User: The target is the DUF2147 domain-containing protein from Novosphingobium sp. Gsoil 351.

Target sequence: MKLFSRRALGTAPRRNSREERDLPRIVLTVAAFAATTANAAPASIAGNWNTDDGRAIVTVAPCGGGLCATISRFLFAEPPGGVRDAKNPDPKLRNRRVLGSNVLWNLKPAGKTWAGTGYSARDGRTFKATASSDGGRLNLKGCVMVFCKTVVWTRVQPLT

Starting minibinder: QLSPEERKAIEEEMERYLRENGFFGDDDELDFEPASDEEFDEAVEIFEYARENGSKDFFPLNQ

Expert: Every structure and binding outcome discussed here is a computational prediction, not a measurement.

User: In the binder's first helix, Leu18 rests against target Val144, Met145 and Phe147; in the second, Phe40 grazes target Val146. What does L18F/F40V do to the complex's predicted strength?

Expert: It weakens it greatly, leaving no reliable pose. Phe18 may crowd this hydrophobic patch, or Val40 may leave a gap.

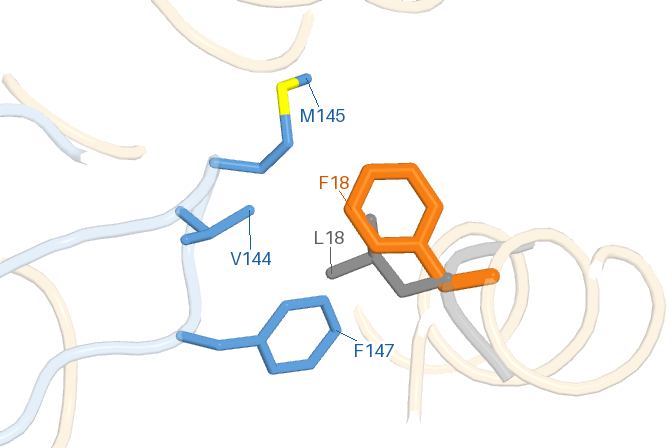
L18F beside target Val144, Met145 and Phe147, with close-ups showing old side chains gray, new ones orange and target residues blue. Throughout, dashed lines are the polar contacts of just the one model drawn; the description keeps to bonds found in a majority of the models.

User: Binder loop residue Phe24 contacts target Phe147. True or false: F24L and the running best, still the starting design, are predicted to bind about equally.

Expert: False; the mutant is predicted to bind worse, and its placement is uncertain. Leucine probably cannot replace the broad aromatic face.

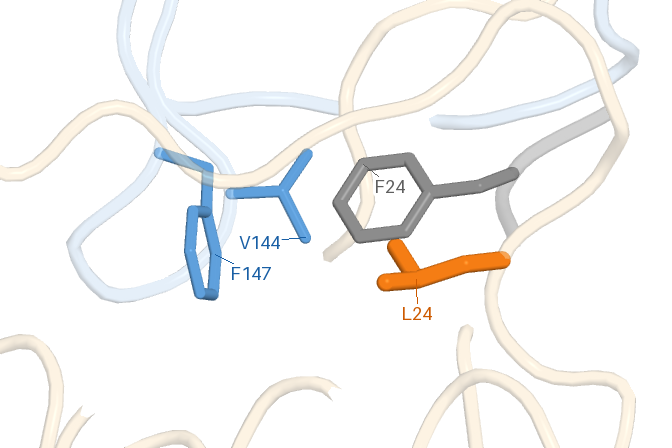
F24L overlaid on the earlier pose, near target Val144 and Phe147.

User: Binder loop residues Gly22 and Glu29 brush target Arg125 and Lys149, respectively. Does G22E/E29N bring stronger predicted binding?

Expert: No; it roughly matches the running best and is not kept. Both contacts stay marginal, probably too peripheral for charge to matter.

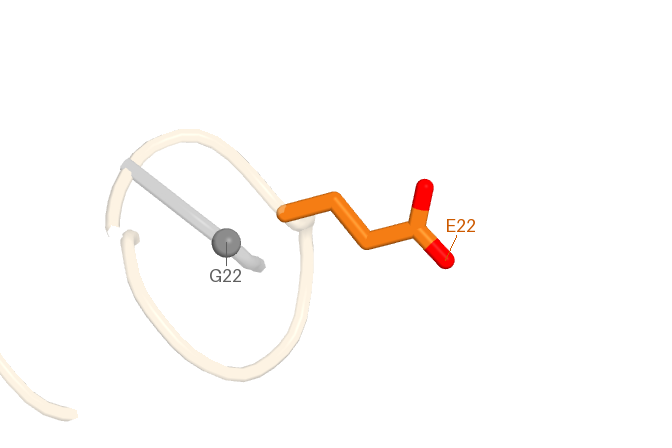
G22E, with no target residue close enough to draw.

User: Asp41, in the binder's second helix, has no lasting target contact. How does D41N affect modelled strength?

Expert: Nothing notable happens. Asn41 makes no lasting contact either, so the charge seems dispensable, and the starting design stays.

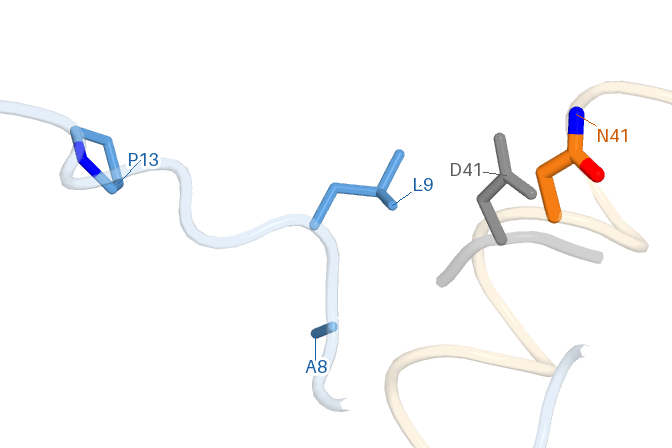
D41N with target Ala8, Leu9 and Pro13.

User: In the binder's first helix, Glu15 lies against target Phe147 and Asn21 skims target Arg125. Is E15N/N21M predicted to bind about like the running best?

Expert: No, far worse, with no dependable pose. Asparagine is shorter and less helix-friendly than glutamate, which may matter, but Met21 could also be responsible.

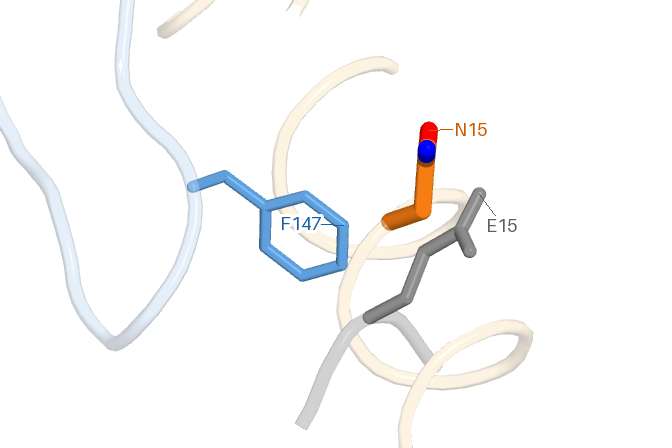
E15N beside target Phe147.

User: The binder's helical residues Tyr17 and Glu39 touch target Met145 and form a salt bridge with target Lys141, respectively. Does Y17Q/E39Y improve predicted binding?

Expert: No, it weakens, and the docking becomes uncertain. Losing either the ring or the charge pair could explain that.

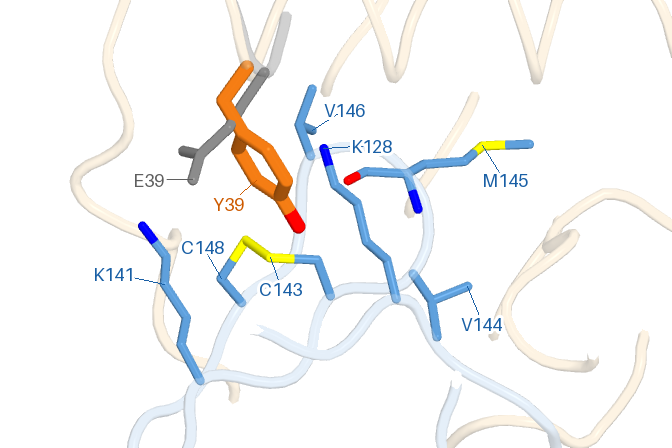
E39Y overlaid on the earlier pose, near target Lys128, Lys141 and Val146.

User: Binder Phe47, in the second helix, meets target Met145. Loop residue Phe59 covers target Thr117, Thr126, Phe127 and Lys128, with a backbone hydrogen bond to Thr126. What does F47V/F59L do to computed strength?

Expert: It lowers it sharply, and no trustworthy pose emerges. Two smaller side chains probably bury too little surface.

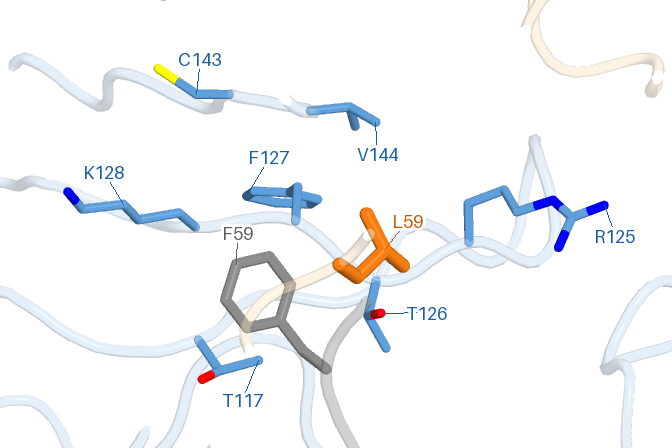
F59L overlaid on the earlier pose, near target Thr117, Thr126, Phe127 and Lys128.

User: Binder loop residue Ala35 touches target Val146. True or false: A35Y leaves predicted binding about equal.

Expert: False; it is predicted to bind worse. Tyr35 still touches Val146, but the binder shifts, perhaps to accommodate the ring. Its first helix loses contacts with target Met145 and Val146, while new ones form with Arg125, Val144 and Lys149.

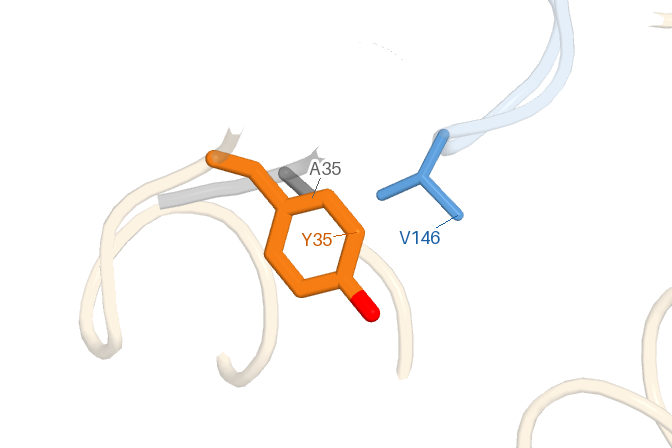
A35Y beside target Val146, with the old binder overlaid on the new pose.

User: Binder Gly22 lies just within reach of target Arg125, and Phe47 contacts target Met145. Does G22Y/F47Y strengthen modelled binding?

Expert: No, it weakens. Tyr22 only grazes target Asp123 and Arg125, Tyr47 keeps Met145, and the binder shifts, losing the same first-helix contacts. The contacts don't reveal which substitution is responsible.

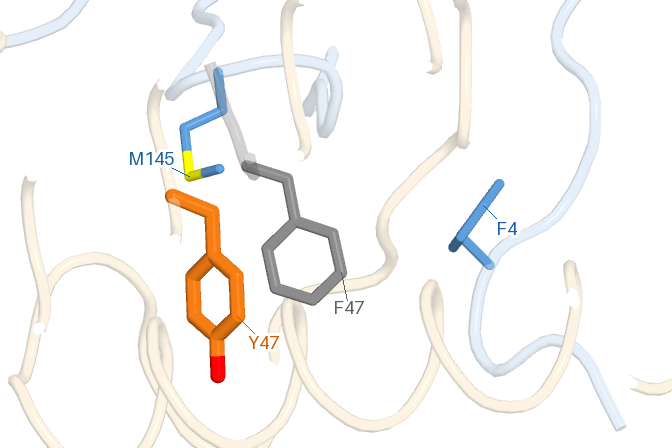
F47Y with target Phe4 and Met145.

User: Binder Phe24 contacts target Phe147. Loop residue Glu33 touches target Lys149 and hydrogen-bonds with Thr150 and, backbone to backbone, Cys148. What does F24L/E33P do to predicted strength?

Expert: It weakens it severely, with no credible pose. F24L already hurts alone, and proline, lacking an amide hydrogen, probably disrupts backbone pairing too.

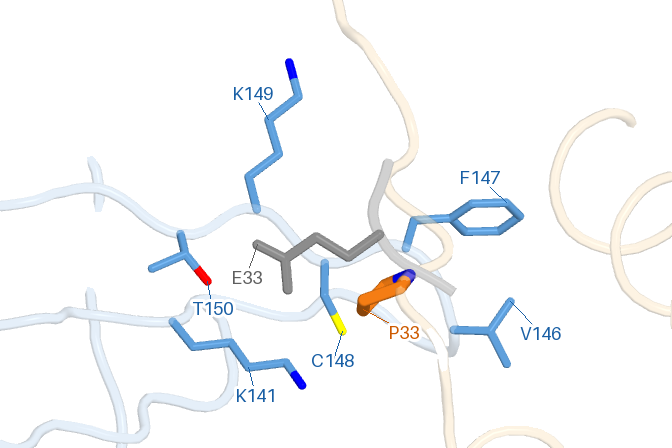
E33P overlaid on the earlier pose, near target Cys148, Lys149 and Thr150.

User: Binder loop residue Phe32 lies across target Phe147, Cys148 and Lys149. Is F32V predicted to bind about like the running best?

Expert: No, far better, and it becomes the running best. The pose shifts, putting Val32 against target Val146 and Phe147. Binder Phe24 gains target Val144 and Lys149, and binder Asn21 gains a backbone hydrogen bond with target Arg125. The first helix loses the same contacts as with A35Y, so those losses alone don't decide the outcome. Compact, strand-favoring valine may seat the loop better along the target's strand edge.

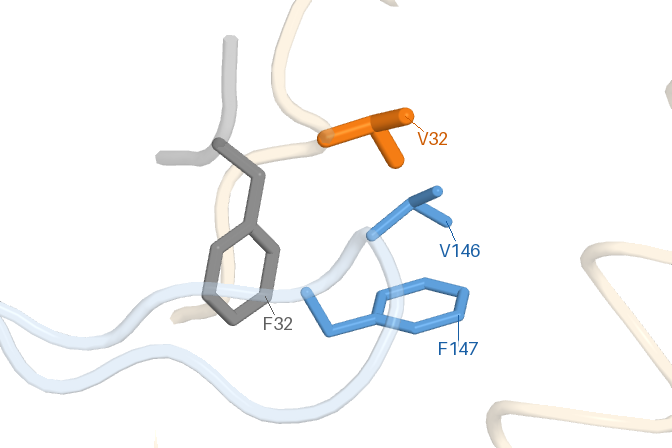
F32V beside target Val146 and Phe147, with the old binder overlaid on the new pose.

User: In the binder's loops, Phe23 now contacts target Arg125 and Val144, while Asp57 just reaches target Pro89. Does F23H/D57N bring stronger predicted binding?

Expert: Yes, and both substitutions carry forward. His23 keeps both contacts. Asn57 lies against target Arg125 and Thr126, hydrogen-bonding to Thr126 and the backbones of Gly124 and Thr126, while binder Gln63 leaves target Leu93. Asparagine can donate hydrogen bonds, unlike aspartate, which may explain the gain, though neither substitution is tested alone.

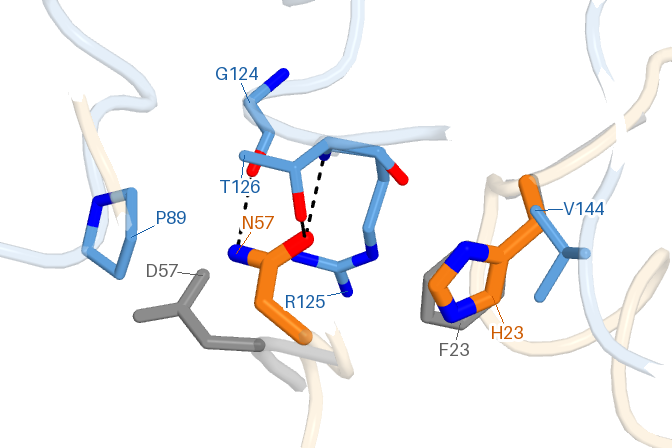
F23H/D57N with target Gly124, Arg125, Thr126 and Val144.

User: Binder His23 touches target Arg125 and Val144, and Phe24 spans target Val144, Phe147 and Lys149. What does H23Y/F24I do to modelled strength?

Expert: It reduces it greatly. Tyr23 keeps only Arg125, Ile24 has no stable contact, and binder Asp28 and Leu30 lose target Lys149, despite a few gains elsewhere. Together with F24L, this suggests position 24 needs its ring.

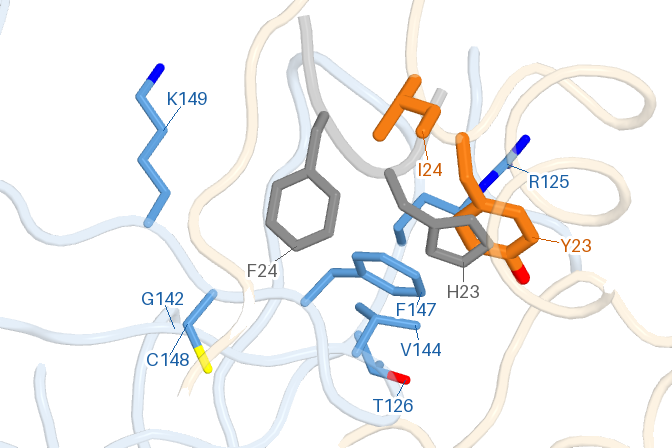
H23Y/F24I with target Arg125, Val144, Phe147 and Lys149.

User: Binder Met14, in the first helix, contacts target Met145 and Phe147; Tyr49, in the second, has no consistent target partner. True or false: M14I/Y49R leaves predicted binding about equal.

Expert: False; it is predicted to bind far worse. Ile14 trades Phe147 for Val146, and Arg49 finds no partner. The binder shifts, its Leu18 losing target Val144 and its Asn21 losing the bond to Arg125. Branched isoleucine may fit poorly, or Arg49 may disturb the fold.

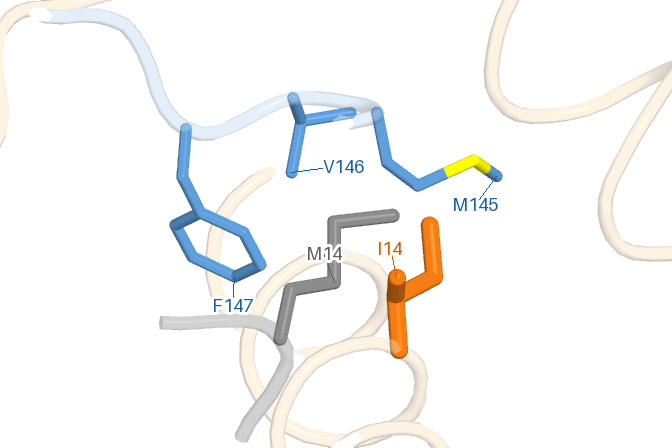
M14I beside target Met145, Val146 and Phe147.

User: Binder loop residue Leu30 sits against target Phe147 and Lys149. Does L30M improve computed binding?

Expert: No, it weakens markedly. Met30 adds target Cys148, but binder Phe24 loses Val144 and Lys149, and binder Asp28 also loses Lys149. The longer side chain probably displaces its neighbors.

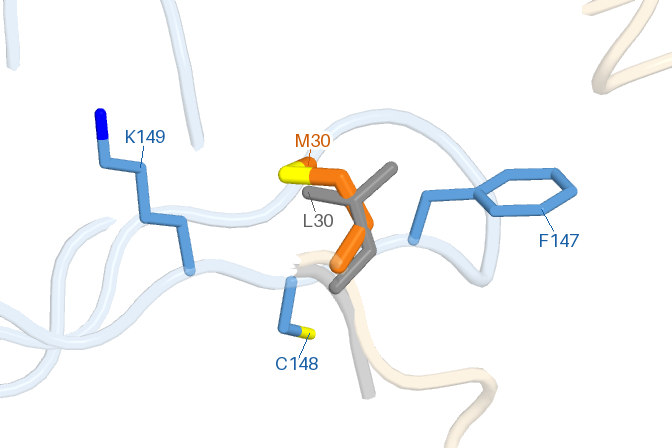
L30M beside target Phe147, Cys148 and Lys149.

User: In the binder's final loop, Phe58 covers target Val144 and Met145, and Asn62 touches target Trp105. What does F58N/N62D do to predicted strength?

Expert: It weakens it greatly. Asn58 hydrogen-bonds to target Thr126, and Asp62 to Thr117. Binder Phe59 moves onto Val144 and Met145, while Asn57 loses its bond to target Gly124. The new polar contacts apparently cannot compensate for rearranging the loop.

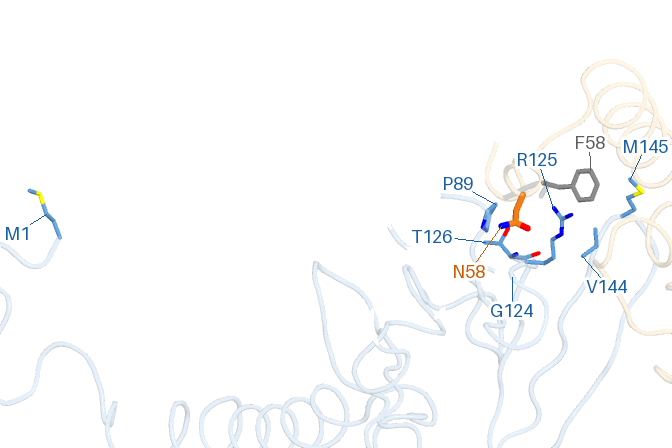
F58N with target Arg125, Thr126, Val144 and Met145.

User: In the binder's second helix, Ala43 hardly reaches target Met145 and Val146, and Ile46 contacts target Met1, Lys2 and Leu3. Is A43Y/I46M predicted to bind about like the running best?

Expert: No, better, so both substitutions are kept. Tyr43 settles against Met145 and Val146. Met46 leaves the target's N-terminus and skims Met145, which binder Leu18 loses. The ring plausibly fills space alanine leaves empty, though Met46 may contribute.

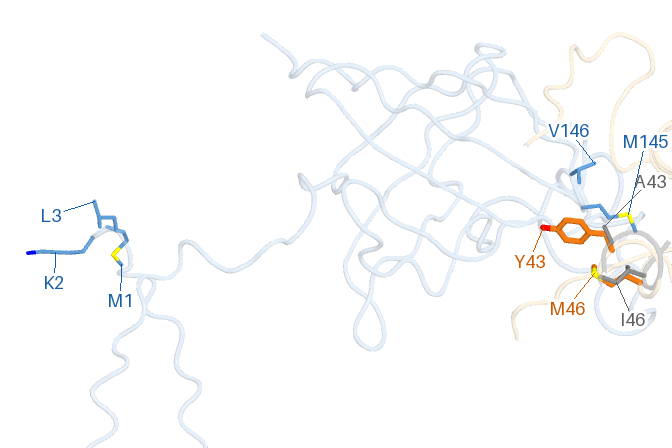
A43Y/I46M with target Met1, Lys2, Leu3, Met145 and Val146.

User: Which design is best overall, and what does this target want?

Expert: The best carries F23H/F32V/A43Y/I46M/D57N and is predicted to bind far better than the start, with a confidently modelled interface.

Its sequence: QLSPEERKAIEEEMERYLRENGHFGDDDELDVEPASDEEFDEYVEMFEYARENGSKNFFPLNQ

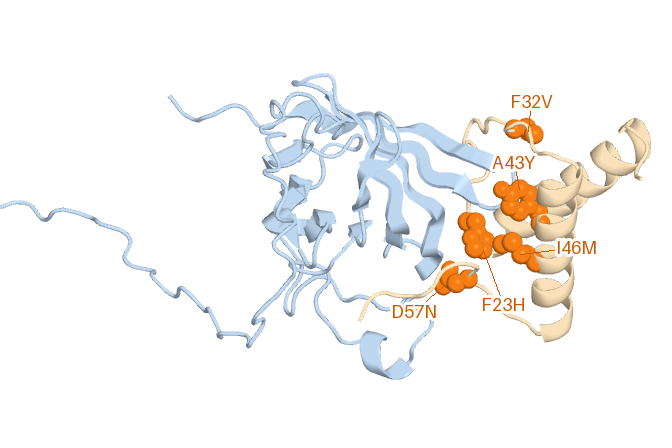
The final complex, target pale blue and binder pale orange, with side chains that differ from the start as orange spheres.

The predictions favor hydrophobic cover over target Val144 through Phe147, supplied by binder Met14, Leu18, Phe24, Leu30, Val32, Phe40, Tyr43, Phe47 and Phe58. Shape matters: single substitutions support a ring at 24, leucine over methionine at 30, compact valine at 32 and a small residue at 35.

Polar contacts flank this patch. The backbones of binder Asp31 and Glu33 pair with target Cys148 and Val146, while binder Asp28 and Glu33 form salt bridges with target Lys149 and Lys141. Binder Asn57 hydrogen-bonds to target Gly124 and Thr126, His23 rests against target Arg125, and Phe59 covers target Thr126 through Lys128.

The predictions disfavor aliphatic replacements at 24 and extra bulk at 32 or 35. Paired substitutions also caution, less conclusively, against proline at 33 and removing the rings at 47, 58 or 59. The charge changes tried at 22, 29 and 41 offer no notable predicted gain.